# Fitting a minibinder to a DUF2284 domain

This site poses a problem of mixed chemistry. Exposed hydrophobic side chains lie among charged residues and backbone groups that need hydrogen-bond partners, so a binder must cover the greasy parts without stranding the polar ones. The target is a DUF2284 domain-containing protein from an Acidobacteriota bacterium, possibly just one domain of it.

Target sequence: MERWVRKALEAGFDEAGELDCALLVARPEVRDACRANSCRRYGTSWSCPPGCGTLEECAARLRRYSKGLIVQTVGRLEDEFDGEGMMAAAERHAETFRRLTAELRREFPGMLPMGTGSCSRCDSCTYPDAPCRDPFGASPPMEAYGILVADACRSSGIPYYHGKGTITYTACFLLR

Starting binder, 76 residues: QKEKELFEKFKKLMEERFGFDFDDEDIVFLLELPDGGAFIINSKGNIEPLDDFDEDIDDEVFLQFLYQHFWQNYLR

In silico complex, binder last:
């Protein structure tokens, strides 16, 4: 795992840590928040509810893994309303995430990448009309699986928050 | 309840700055904080913690996390 933490930092993430997948908890309260559809992504892809399965099915999928990698992009903001800075950090995070996903896929064909938001691998998702084009490449958000991102950070020994004037984007890879 | 007062302050700020009308939106936030607190907040100002939580929350941190969550879901 130390090799992959190092490779994540070399890829451009600002923080990276080992993730013990046994510590991931699928919480019903987190999944229930998705049903409220505040992000407007509920029912729009195979990676978000209901397309990603029931919480029980998601929990069972998590239990297939023991080791993972958690990664973060930390953006510095000019003030608390710096949307341009937040967007720039999000774009940098997404690019680094895509690159590391491709690299890890070669060594870990069955890994589950979990991004910051709903899956963006396709121009338009096949949900619900056809099966997912790449079920192993699809990247659900951690919240769709009932995971509190802050809990995943604490379990991995990395901070959830990097201080005043920053924004943090967190993702993970369930490797094996 | 301090979190409710902060959320009302946040709503007023978003209305003034962006013209957003929370009465026309059915919004639910899952808000995670750096000290491990997590809340479900709706646009009517109801705030329910996910776990028992009795730590004082820095006002600026709470508002910062509210804004960042809102921006990611509604403004960008």
């Amino acid at each position: 795992m130390e090799r992959w933490v190092r490779k994540a930092l070399e890829a451009g993430f600002d923080e990276a840590g080992e993730l013990d997948c046994a510590l991931l908890v699928a919480r019903p309260e987190v999944r229930d928040a998705c049903r409220a559809n505040s992000c407007r992504r509920y029912g729009t892809s195979w990676s978000c509810p209901p397309g990603c399965g029931t919480l029980e099915e998601c929990a069972a999928r998590l239990r297939r893994y023991s080791k993972g990698l958690i990664v973060q992009t930390v953006g510095r903001l000019e003030d608390e309303f710096d949307g341009e800075g937040m967007m720039a950090a999000a774009e940098r995070h997404a690019e680094t995430f895509r690159r590391l996903t491709a690299e890890l896929r070669r060594e870990f064909p069955g890994m589950l990448p979990m991004g910051t938001g709903s899956c963006s691998r396709c121009d338009s998702c096949t949900y619900p009309d056809a099966p997912c084009r790449d079920p192993f490449g699809a990247s659900p958000p951690m919240e769709a699986y009932g995971i509190l991102v802050a809990d995943a950070c604490r379990s991995s020994g990395i901070p959830y928050y990097h201080g005043k004037g920053t924004i943090t984007y967190t993702a993970c890879f369930l490797l094996r | 309840q301090k979190e409710k007062e902060l959320f009302e302050k946040f709503k007023k700020l978003m209305e003034e700055r962006f013209g957003f009308d929370f009465d026309d939106e059915d919004i639910v936030f899952l808000l995670e904080l750096p000290d491990g607190g997590a809340f479900i907040i709706n646009s009517k100002g109801n705030i329910e913690p996910l776990d028992d939580f009795d730590e004082d929350i820095d006002d600026e941190v709470f508002l910062q996390f509210l804004y960042q969550h809102f921006w990611q879901n509604y403004l960008r």

Structures and binding changes alike are computed rather than measured. Each variant is built from, and compared with, the best design so far, called the template. All replacements are in the binder.

## Strand 1 and the face of helix 2

E32Q, P34G, D51E and Q64R on the binder: predicted binding is down against the template. Originally, strand 1's E32 hydrogen-bonds to the backbone of target V149 and A150, loop residue P34 touches target Y161, strand 3's D51 pairs with target R27, and helix 2's Q64 bonds to the backbone of target T166. The variant cannot be placed reliably, so its contacts offer no explanation.

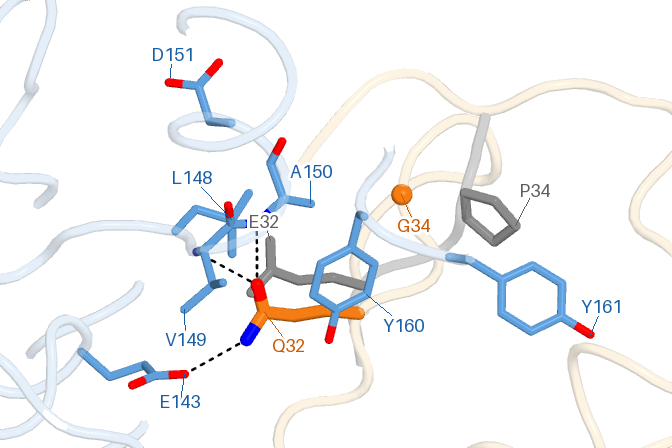
E32Q and P34G near target V149, A150 and Y161, with old side chains gray, new ones orange and target residues blue. Only one of the repeated predictions is pictured each time, with dashes for its possible hydrogen bonds; the discussion ignores those that don't recur across predictions.

The predicted outcome for Q64E, Y67F, W71F and Q72M, all in helix 2, is a wash. E64 trades the bond to target T166 for bonds to Y161 and the G165 backbone. F67 keeps target F81 and M86 but leaves E80, F71 retains tryptophan's partners, and M72 settles against target Y169. Gains and losses may cancel.

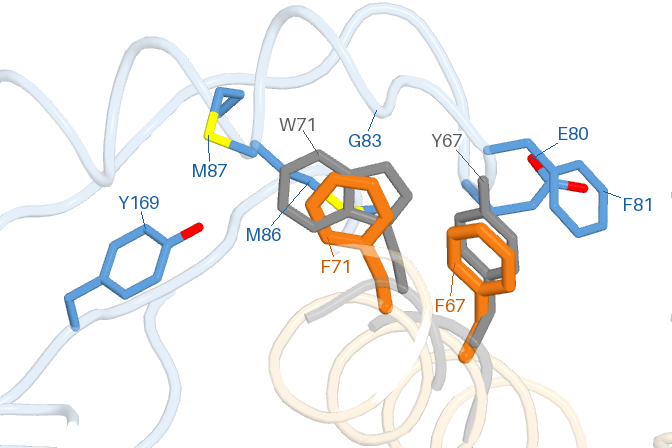
W71F and Y67F beside target F81, G83, M86 and M87.

With F39I and Y67F, the binder is predicted to grip better, and this variant becomes the template. Position 39, in strand 2, has no lasting target contact either way. Dropping the hydroxyl at 67 leaves a nonpolar ring against target F81 and M86, a plausible match, while binder D58 gains a salt bridge to target K164. Neither replacement can claim the credit alone.

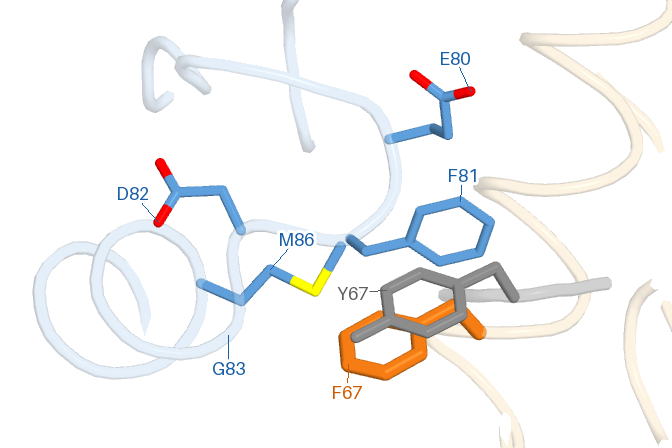
Y67F near target E80, F81 and M86.

E32Q with Q64R weakens predicted binding. Q32 keeps the backbone bonds and turns a like-charge encounter with target E143 into a hydrogen bond, which looks favorable. R64, however, gives up target L77 and the T166 backbone bond, lying against E80 and M86 instead. That lost bond is a possible cause.

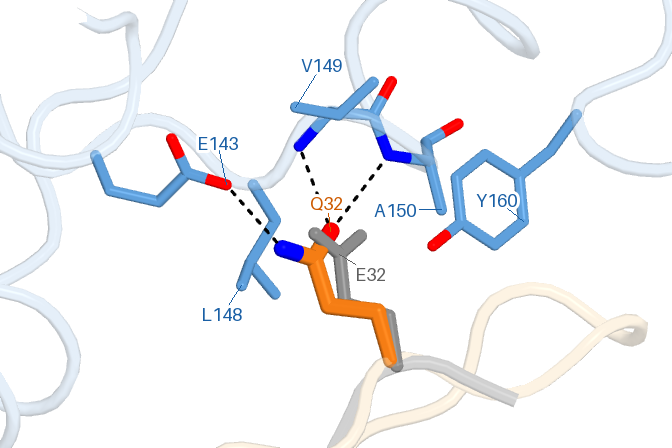
E32Q among target E143, L148, V149, A150 and Y160.

L30Y on the binder: computed binding is up, and the tyrosine is carried forward. In strand 1, leucine touches target V30 and A33, whereas tyrosine touches only A33, so local contacts do not explain the gain. Elsewhere, binder F10 reaches target F81 and binder E32 adds a backbone bond to target Y160, suggesting that the larger ring changes how the binder sits.

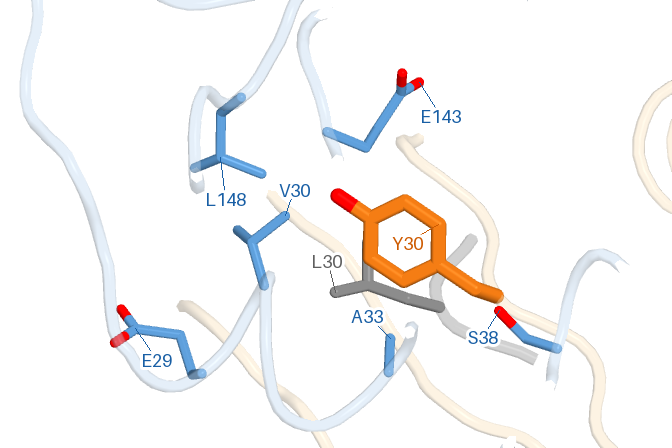
L30Y near target V30 and A33.

## The F81 patch and its charged surroundings

For Q64Y with F67M, the predicted outcome is a large loss. Y64 leaves target L77 and T166 and bonds to the E80 backbone. Flexible M67 keeps target F81 but loses G83 and M86, and binder F10 and L63 also part from F81. The hydrophobic cluster appears to loosen.

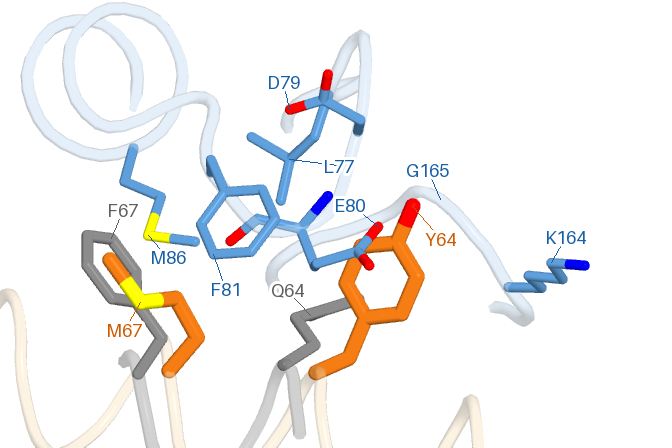
Q64Y and F67M amid target L77, E80, F81 and M86.

With D51K, E60D, L63F and W71Y, the modelled grip is better, giving a new template. D51 only grazes the target by now, whereas K51 forms a salt bridge with target D151. In helix 2, the shorter D60 keeps the bridge to target K164, F63 offers target F81 an aromatic neighbor, and Y71 still covers target G83 and M87. The new charge pair and ring contact could both contribute.

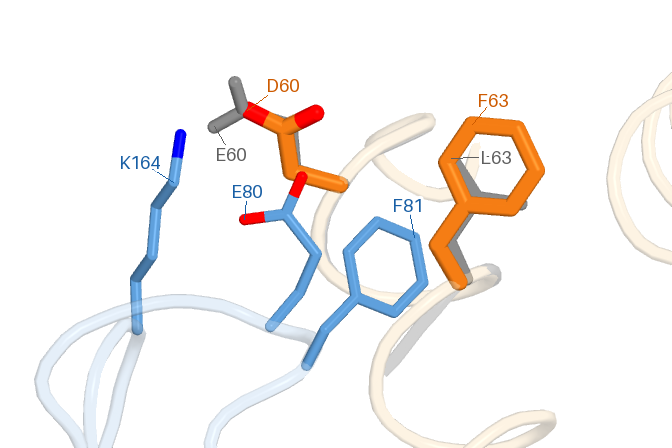
E60D and L63F beside target E80, F81 and K164.

## Strand 3 and the surrounding contacts

L50I with I57V is predicted to weaken binding. Either side chain at 50, in strand 3, rests against target E29, and loop position 57 has no stable target contact before or after. Binder V61 loses touch with target K164, but the contacts give no clear reason for the decline.

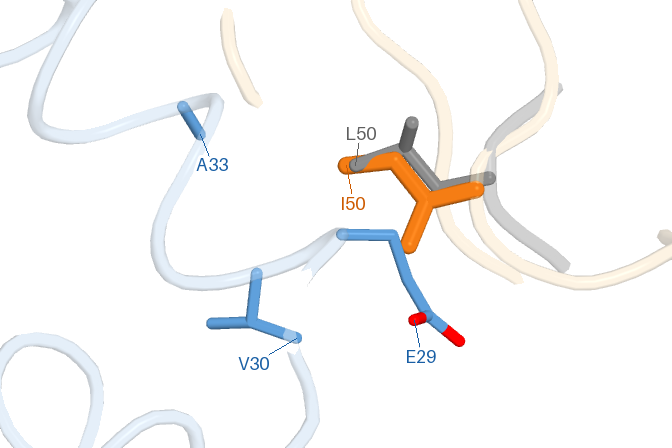
L50I near target E29, V30 and A33.

E32I, L50Y, Q64K and Y71L on the binder: predicted binding is far down. No dependable arrangement of the complex emerges. Isoleucine cannot reproduce E32's side-chain bonds to the backbone of target V149 and A150, which may matter. However, the residues facing target E29, T166 and M87 change too, so the cause remains open.

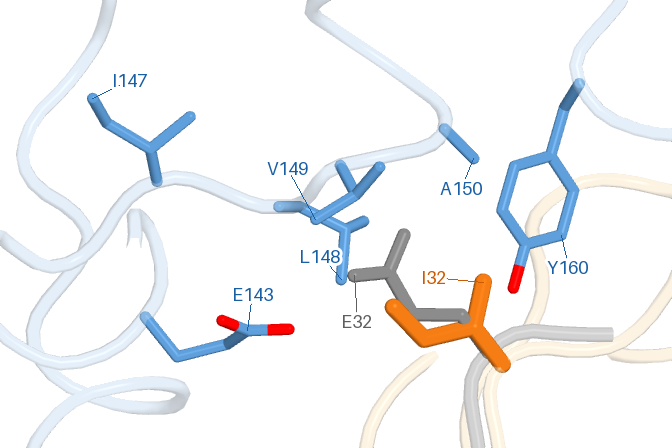
E32I beside target L148, V149, A150 and Y160.

## Where the helices meet the target loops

The computed outcome for F10A with F67Y is a large loss. In helix 1, alanine is too short to maintain F10's contact with target F81. Y67 keeps target F81 and M86 and again touches E80. Removing one ring from this cluster while making another more polar probably suits it poorly.

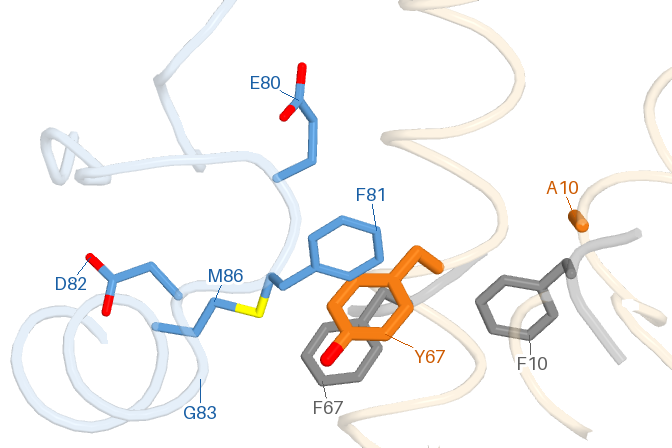
F10A and F67Y around target E80, F81 and M86.

With Y30L and Q64E, the binder is expected to grip worse. L30 still touches target A33, but binder F10 leaves target F81, reversing a change that accompanied L30Y. E64 exchanges target L77, E80 and T166 for K164 and a bond to the G165 backbone. The reversal at 30 may be enough, since Q64E also appears in an earlier, neutral variant.

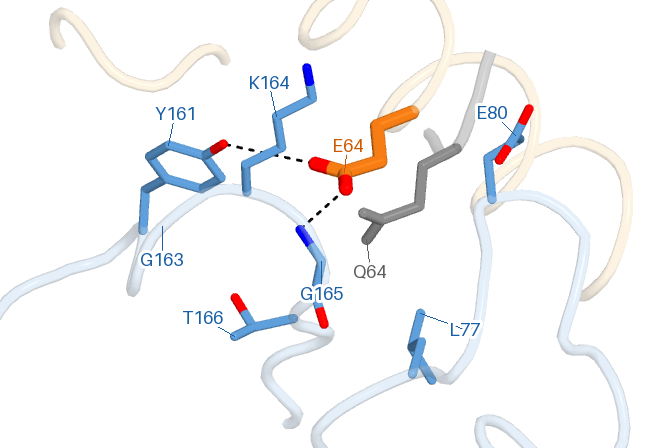
Q64E near target L77, E80, K164, G165 and T166.

L50I alone has essentially no effect on predicted binding. Isoleucine meets target E29 just as leucine does, so the position seems to accept either branching pattern. This implicates I57V, or the combination, in the earlier decline. The template keeps leucine.

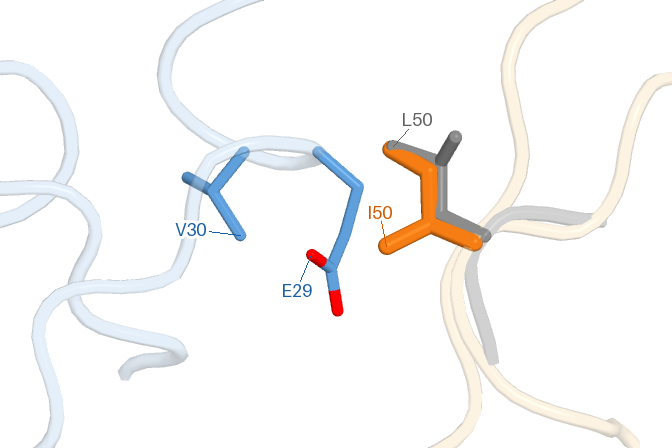
L50I beside target E29 and V30.

## Along helix 2 and its preceding loop

F63Y, Q64L, H69W and Y74H on the binder: modelled binding is down. Y63 and H74 retain their contacts with target F81 and R40, respectively. L64 cannot hydrogen-bond to target T166, and W69 touches target S38 without histidine's bond to its backbone. Leaving these backbone groups without their partners is a plausible cost.

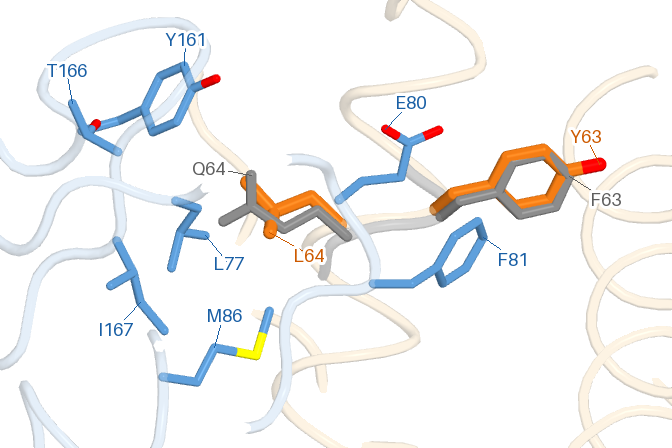
Q64L and F63Y near target L77, E80, F81 and T166.

The predicted outcome for Y74Q is a loss. Glutamine still touches target R40, but binder E25 loses its salt bridge to that arginine and binder N73 loses its backbone bond to it. An aromatic ring can hold an arginine against its face, so tyrosine may help position R40 for these partners.

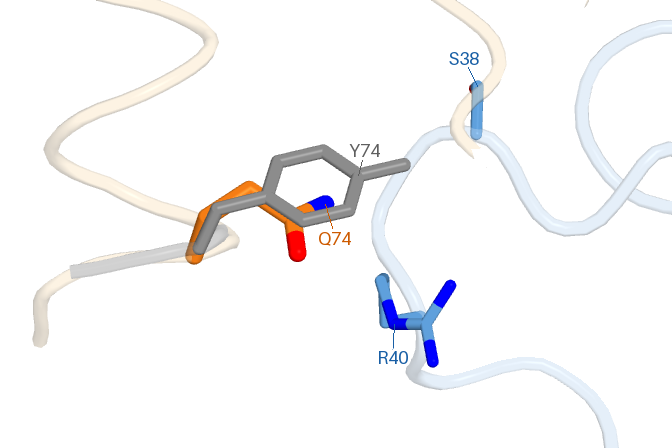
Y74Q beside target S38 and R40.

With D58E, the predicted grip is about the same, and the template stays. Both acids bridge from this loop to target K164, so side-chain length seems unimportant here. The bridge from binder E25 to target R40 disappears without evident cost, which cautions against reading much into a single contact.

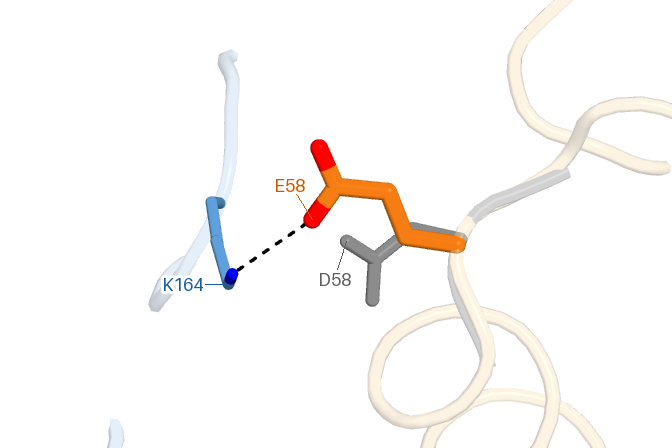
D58E beside target K164.

## What this target asks of a binder

The best design carries L30Y, F39I, D51K, E60D, L63F, Y67F and W71Y. It is predicted to bind far better than the start, with a confidently modelled interface.

Final sequence: QKEKELFEKFKKLMEERFGFDFDDEDIVFYLELPDGGAIIINSKGNIEPLKDFDEDIDDDVFFQFLFQHFYQNYLR

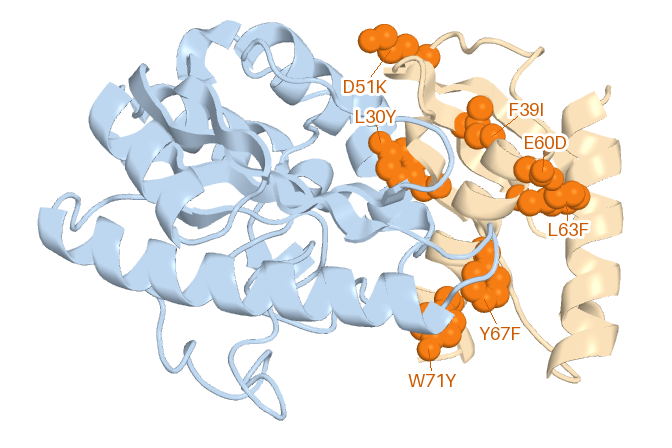
The final complex, with the target pale blue, the binder pale orange and side chains that differ from the start shown as orange spheres.

The predictions favor a nonpolar, largely aromatic cluster around target F81 and M86, supplied by binder F10, M14, F63 and F67, with Y71 covering nearby G83 and M87. They also favor tyrosine at binder positions 30 and 74, facing target A33 and R40. These two have the most direct support, since each is tested by a single replacement.

The favored design meets exposed target backbone with polar side chains: E32 at V149 and A150, Q64 at T166, and H69 at S38. No variant altering these residues improves predicted binding, though none is changed alone. Charges are complementary at binder K51, opposite target D151, and at binder D58 and D60, opposite target K164. Position 58 tolerates either acid, and position 50 either leucine or isoleucine.

On this computed evidence, avoid thinning the cluster around target F81, swapping the ring at binder position 74 for glutamine, or putting hydrophobic side chains where the target's backbone needs a hydrogen bond.